# Designing a minibinder against an XRE family regulator

The surface this binder covers is a patch of helix and loop where hydrophobic side chains lie beside a cluster of aspartates. It belongs to a DNA-binding XRE family transcriptional regulator from Bacillales, and the binder is a two-helix protein of 64 residues. All structures and binding effects described here are computed, not measured.

Target sequence: MSLGSTISKKRKSLKLSQEYVAEQLGVSRQAVSKWEKNQSEPSTLNLIKLADLFDSDIGELVSPSDNAEEQKDAKTQLDRGQKDIKM

Starting binder: PPESESEEERARRRRLILLGMYDEARRRRREMRREAGGDEEALRRIEEAFRLAKDFIIRLLEAQ

Structure prediction before any mutation:
């Protein structure tokens, strides 16, 4: 799934309009529309703002996979169990 | 990193580094909030630390 499709899906799941997202980020609605159509990419600052607005990790936005949640949970547990190894 | 990395690949890696820093700050915020429980003073300090971390990352973006 592309970055733009993921942005669109998250926005719709939160029941937010493109206009509202644009207003919160300080960009034009057209910019949000282009991101969702994969016609342009958000800047790094705008990705950070999207993560704040959607309450999502940026890694989930840029690399969504069927296993993202499992990988995140497994990594968290591994990090806790391997603290002495990693320091 | 690859020795023949293009300018586009370098820019993408810089972006991933900044995004990773923000995700790390978010992850640590979640961990600290969980450990704080209902301690309101600790929660306020955690939110302030997160705001400072976010502001630092934004300044790195604006410096470019």
């Amino acid at each position: 799934m592309s970055l733009g499709s993921t942005i669109s899906k998250k926005r719709k799941s939160l029941k937010l309009s493109q206009e509202y997202v644009a207003e919160q980020l300080g960009v034009s609605r057209q910019a949000v529309s282009k991101w969702e159509k994969n016609q342009s990419e958000p800047s790094t600052l705008n990705l950070i703002k999207l993560a704040d607005l959607f309450d999502s990790d940026i890694g989930e936005l840029v690399s969504p996979s069927d296993n993202a949640e499992e990988q995140k949970d497994a990594k968290t547990q591994l990090d806790r169990g391997q603290k002495d190894i990693k320091m | 990193p690859p020795e023949s990395e293009s300018e586009e690949e370098r820019a993408r890696r810089r972006r991933l580094i900044l995004l990773g820093m923000y995700d790390e700050a978010r992850r640590r915020r979640r961990e600290m909030r969980r450990e704080a429980g209902g301690d309101e003073e600790a929660l306020r300090r955690i939110e302030e630390a997160f705001r400072l971390a976010k502001d630092f990352i934004i300044r790195l973006l604006e410096a470019q």

Initially, binder Leu19 and Tyr22 cover target Ile58 and its neighbors, while binder Arg26, Arg30 and Lys54 pair with the aspartates. Each variant makes swaps in the incumbent, the best design so far, and these carry forward only if it becomes the new incumbent.

## 1. K54Q

Binder Lys54, on helix 2, forms a salt bridge with target Asp52. With glutamine there, the variant is predicted to bind worse, and no reliable pose emerges. A neutral amide probably cannot replace a positive charge beside this acidic patch.

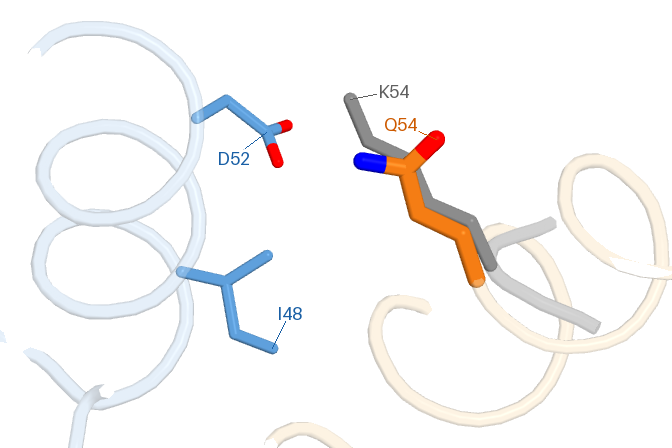
K54Q near target Ile48 and Asp52, with the old side chain gray, the new one orange and target residues blue. Only one of the repeated predictions is pictured each time, with dashes for its possible hydrogen bonds; only those that persist from model to model count as bonds in the text.

## 2. L18N/I57T

Binder Leu18 has no lasting target contact, and binder Ile57 only grazes target Ile48. The predicted effect is negative, and the binder's placement becomes uncertain. Two more polar side chains may weaken the packing between its helices, though neither swap is tested alone.

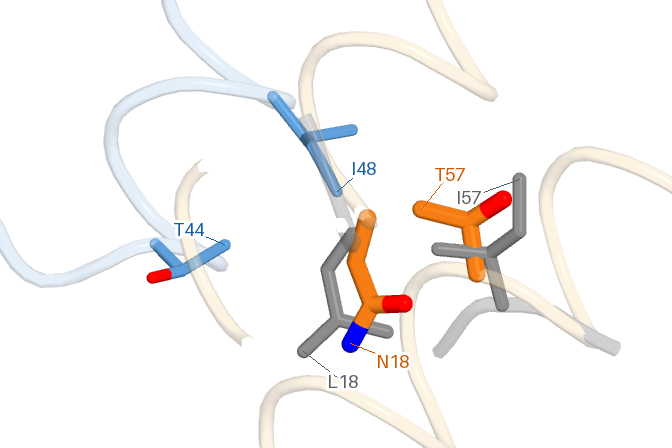
L18N/I57T with target Thr44 and Ile48.

## 3. D23Y/L61E

Binder Asp23 lies against target Asp57 and Ile58, despite the former's like charge, and hydrogen-bonds to the backbone of target Ile58 and Gly59. Binder Leu61 rests on target Thr44. Together the swaps are predicted to impair binding, leaving no dependable pose. Lost hydrogen bonds or a charge replacing a hydrophobic contact could each be responsible.

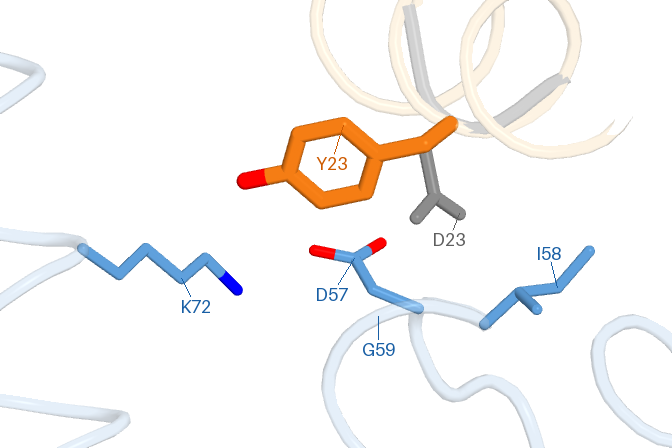
D23Y beside target Asp57, Ile58 and Gly59.

## 4. R26T

Binder Arg26 forms salt bridges with target Asp52, Asp55 and Asp57 and hydrogen-bonds to the backbone of Ser56. Threonine is computed to be unfavorable, and the model cannot place the binder confidently. A short, neutral side chain presumably cannot span this network.

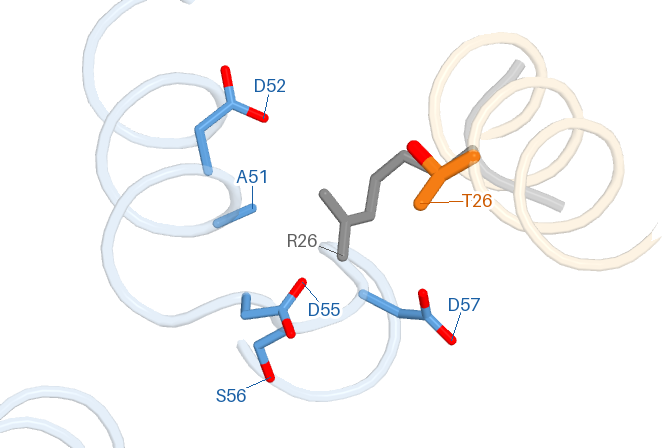
R26T with target Asp52, Asp55, Ser56 and Asp57.

## 5. L19P/Y22W

Binder Leu19 touches target Thr44, Leu47 and Ile58. Binder Tyr22 covers target Ile48 and Ile58 and hydrogen-bonds to Asp52. This variant is predicted to bind better and becomes the incumbent.

Pro19 keeps the contacts with target Thr44 and Ile58. Trp22 spreads across target Ile48, Ala51, Asp52 and Ile58 and hydrogen-bonds to the Ser56 backbone. Binder Arg26 trades its bridge to target Asp52 for a bond to the Asp55 backbone, and helix 1 gains contacts with the target's C-terminal region. The broad indole plausibly helps, but the swaps' contributions cannot be separated.

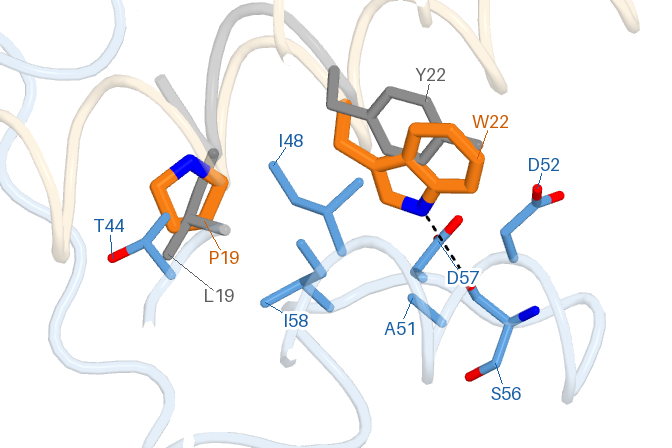
L19P/Y22W with target Thr44, Ile48, Ala51, Ser56 and Ile58.

## 6. A49P/A53F

Binder Ala49 and Ala53 touch target Met87 and Gln82, respectively. The predicted effect is strongly negative, with no trustworthy pose. Proline may disrupt helix 2, phenylalanine may crowd its surroundings, or both.

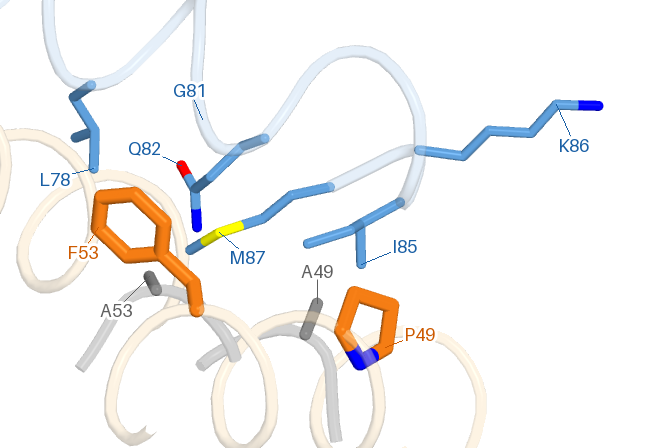
A49P/A53F near target Gln82 and Met87.

## 7. A53S

Binder Ala53, which touches target Gln82, now changes alone. Predicted binding is essentially unchanged, so the incumbent stays. Serine makes no persistent target contact, suggesting that this one matters little.

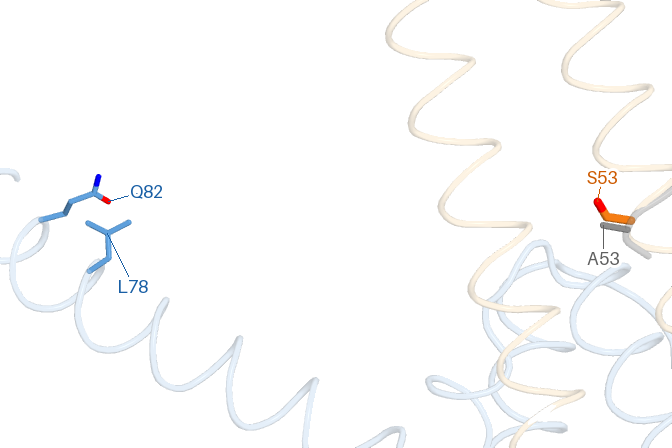
A53S near target Leu78 and Gln82.

## 8. D23N/R28N

Binder Asp23 bonds to the backbone of target Ile58 and Gly59, while binder Arg28 touches target Leu78 and pairs with Asp79. The variant is predicted to bind worse. Asn23 keeps the bond to Ile58 but loses that to Gly59, and Asn28 and several other helix 1 residues lose contacts with the C-terminal region. These losses apparently outweigh any relief from repulsion by target Asp57.

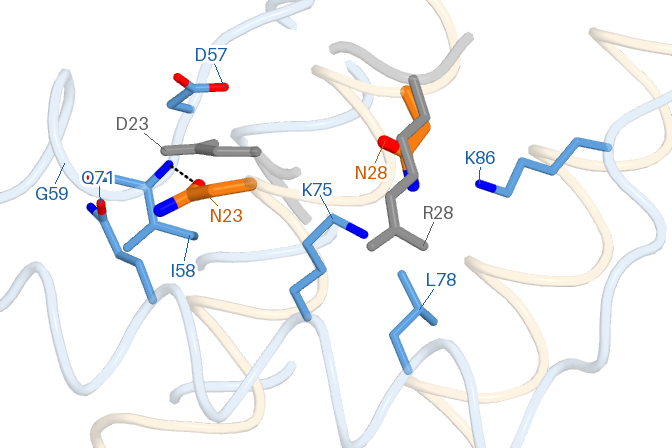
D23N/R28N with target Asp57, Ile58, Gly59 and Leu78.

## 9. R15D

Binder Arg15 forms a salt bridge with target Glu41. Reversing its charge is predicted to improve binding, and the variant becomes the incumbent. The binder repositions: Asp15 hydrogen-bonds to target Thr44, binder Arg14 settles against the same threonine, and contacts with target Asp73 and Ala74 disappear. A short hydrogen-bond acceptor may suit this edge better than a long cation.

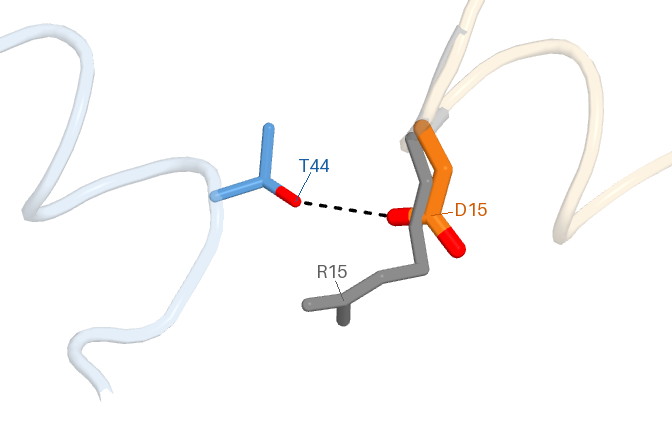
R15D beside target Thr44.

## 10. E62G

Binder Glu62 leans on target Leu45. Glycine has a negative predicted effect. The contact vanishes and the pose moves, and glycine's flexibility may also loosen the end of helix 2.

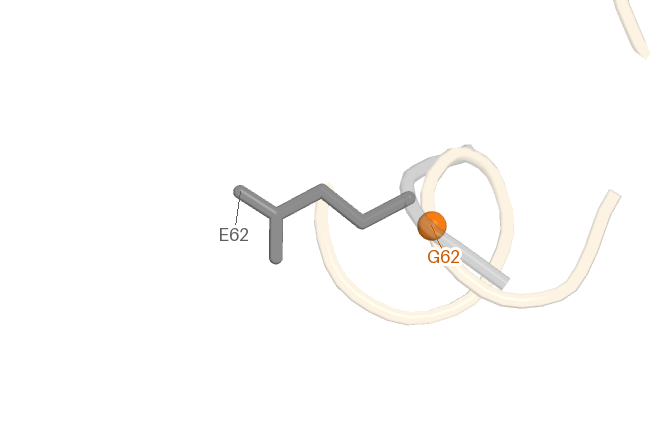
E62G, with no target residue close enough to be drawn.

## 11. W22F/D23M

Binder Trp22 covers the patch around target Ile48 and bonds to the Ser56 backbone, and binder Asp23 bonds to the backbone of target Ile58 and Gly59. The pair of swaps is computed to be highly unfavorable, and no convincing pose remains. Phenylalanine lacks the indole NH and methionine lacks the carboxylate, so both backbone anchors are probably lost.

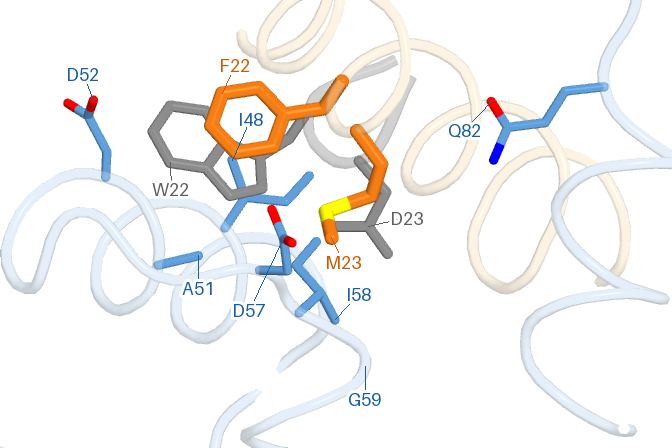
W22F/D23M with target Ile48, Ala51, Asp57, Ile58 and Gly59.

## 12. I58Y

Binder Ile58 touches only target Leu45. With tyrosine, the design is predicted to bind better and takes over as incumbent. In an adjusted pose, the ring lies along target Leu45, Ile48, Lys49 and Asp52, and the tyrosine hydrogen-bonds to Asp52. It likely suits this site by covering nonpolar surface while offering a hydroxyl to the acidic rim.

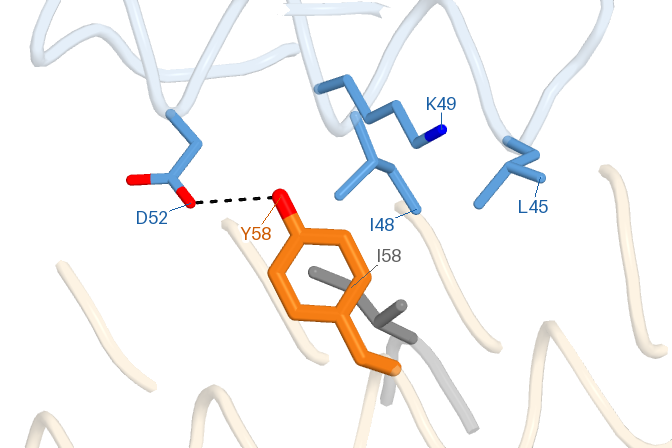
I58Y with target Leu45, Ile48, Lys49 and Asp52.

## 13. R14I/P19I

Binder Arg14 rests on target Thr44, and binder Pro19 on target Thr44 and Ile58. The swaps are predicted to impair binding severely. Ile19 keeps proline's partners, but Ile14 has no stable contact and the binder moves. Trp22 loses target Ala51 and the Ser56 bond, and binder Arg29 loses a bridge to target Asp55. The damage thus seems to spread along helix 1.

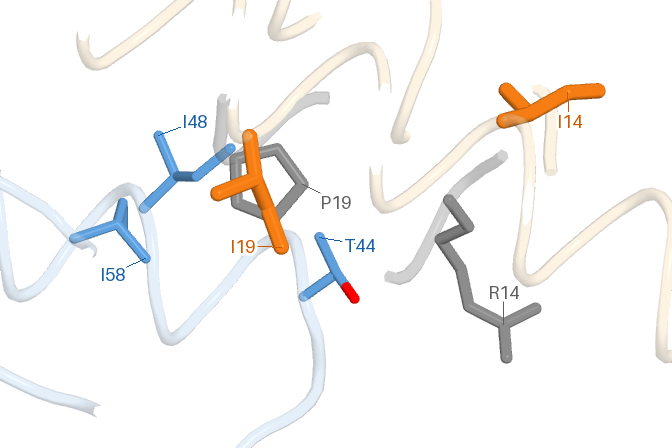
R14I/P19I with target Thr44, Ile48 and Ile58.

## 14. P19I/F50Y

Binder Pro19 touches target Thr44 and Ile58, whereas binder Phe50 has no regular partner on the target. This variant is predicted to bind much worse. Ile19 additionally reaches target Ile48 and Tyr50 hydrogen-bonds to target Asp52, yet the pose changes and Trp22 again loses its bond to target Ser56. Isoleucine at 19, shared with the previous variant, is a suspect but has not been isolated.

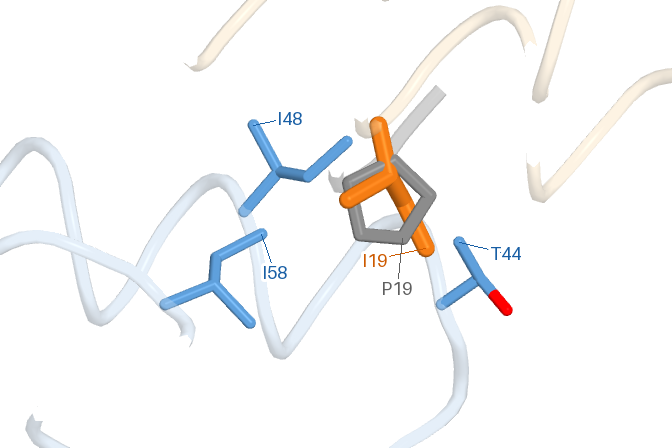
P19I with target Thr44, Ile48 and Ile58.

## 15. R26K

Binder Arg26 bridges target Asp55 and Asp57 and bonds to the backbone of Asp55 and Ser56. Although lysine preserves the charge, the predicted effect is sharply negative. In a displaced pose, Lys26 holds Asp55 and still touches Ser56, but loses Asp57 and the Ser56 hydrogen bond. The loop appears to need arginine's wide guanidinium, which donates bonds in several directions.

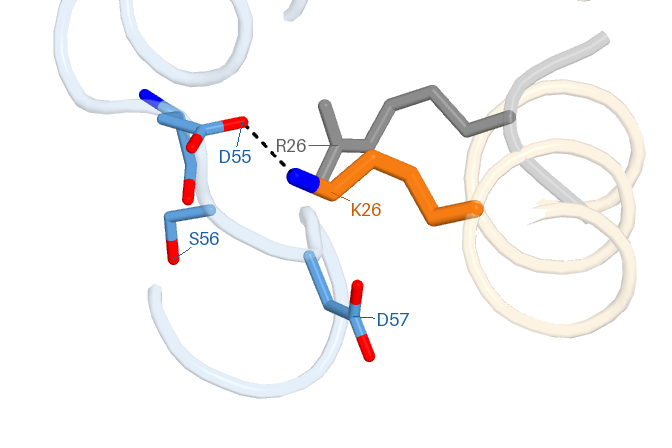
R26K with target Asp55, Ser56 and Asp57.

## 16. P19S

Binder Pro19 sits against target Thr44 and Ile58. Serine makes little difference to predicted binding, and the incumbent is retained. Ser19 touches only Ile58, while binder Asp15 takes over from Arg14 in packing against Thr44. Proline's ring seems dispensable if its replacement is small.

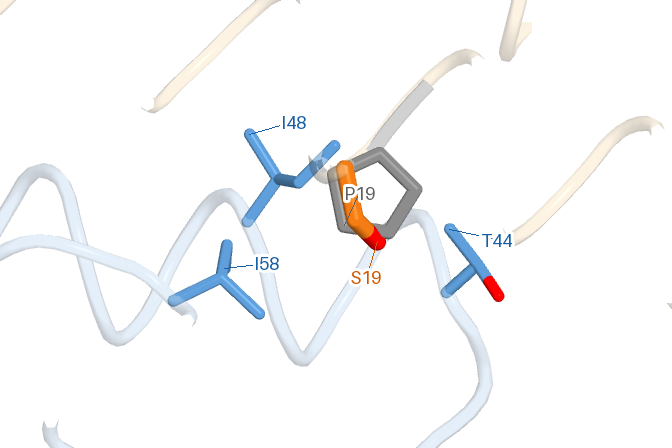
P19S with target Thr44, Ile48 and Ile58.

## 17. I17E

Binder Ile17 makes no sustained contact with the target in the incumbent. Glutamate is computed to be very unfavorable. It makes no contact either, but the binder shifts and Arg14 leaves target Thr44. The contacts do not explain so large an effect.

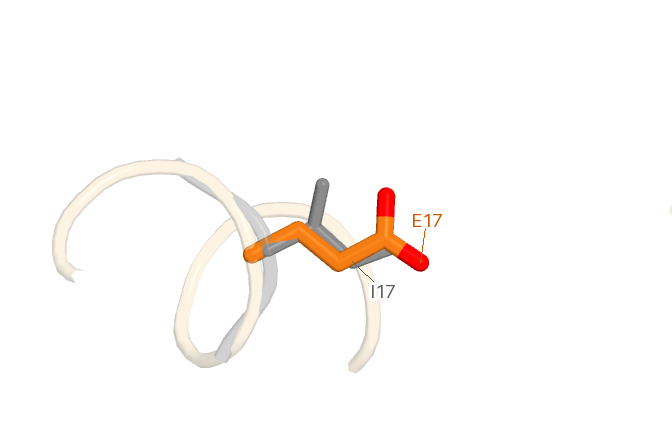
I17E, with no target residue near enough to show.

## 18. L43K

Binder Leu43, on helix 2, has no consistent target contact. The predicted effect of lysine is about neutral, so the swap is not kept. Lys43 also stays clear of the target, which probably explains the tolerance.

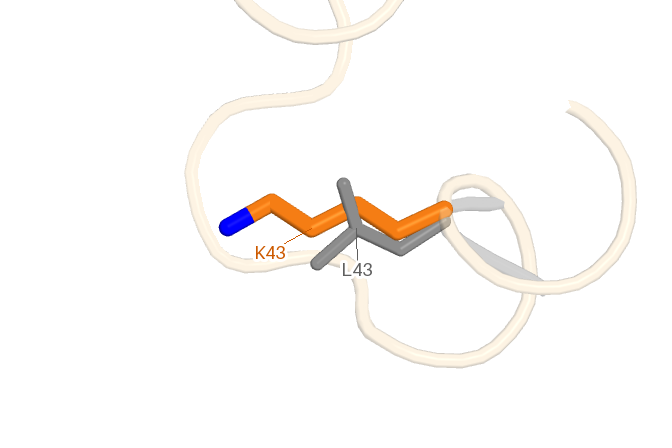
L43K, with no target residue within drawing range.

## 19. P19V

Binder Pro19 again starts against target Thr44 and Ile58. With valine, the design is predicted to bind far worse. Val19 touches only Ile58, the pose moves, and binder Trp22 loses its bond to target Ser56. That bond also breaks in both isoleucine variants but survives with serine, suggesting that a beta-branched side chain here pushes helix 1 out of position.

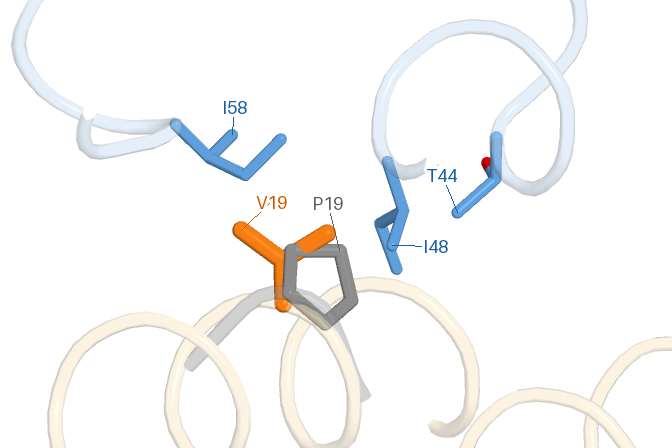
P19V with target Thr44, Ile48 and Ile58.

## The resulting design

The best design is variant 12, which carries R15D/L19P/Y22W/I58Y. It is predicted to bind far better than the starting binder, and its interface is modelled with confidence.

Final binder: PPESESEEERARRRDLILPGMWDEARRRRREMRREAGGDEEALRRIEEAFRLAKDFIYRLLEAQ

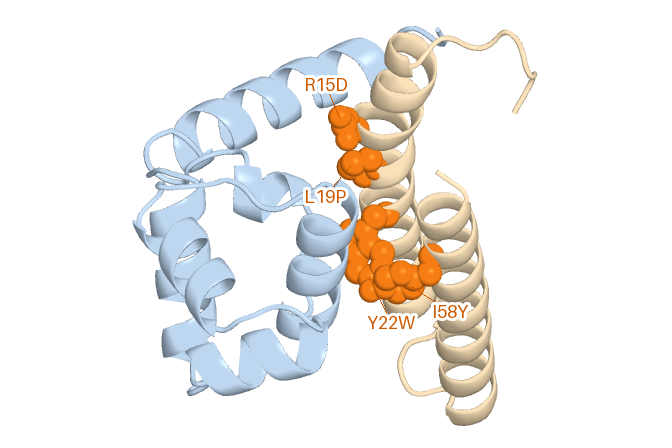
The whole final complex, with the target pale blue, the binder pale orange and side chains that differ from the start as orange spheres.

## What this target wants

The predictions favor aromatic side chains with a hydrogen-bond donor over the hydrophobic patch. Binder Trp22 covers target Ile48, Ala51 and Ile58 while bonding to the Ser56 backbone, and binder Tyr58 covers target Leu45 and Ile48 while bonding to Asp52, with binder Leu61 alongside.

At the acidic rim they favor positive charge: specifically arginine at binder position 26 for target Asp55 and Asp57, flanked by binder Arg29 and Arg30, and lysine at binder position 54 for target Asp52. Near target Thr44, they favor aspartate at binder position 15 and a compact proline or serine at 19. Binder Asp23 looks worth keeping for its backbone bonds, although it is never changed alone.

In the binder, the predictions argue against beta-branching at 19, lysine or threonine at 26, a neutral amide at 54, glutamate at 17 and glycine at 62. Added contacts, as in variant 14, are not expected to help if the existing anchors slip.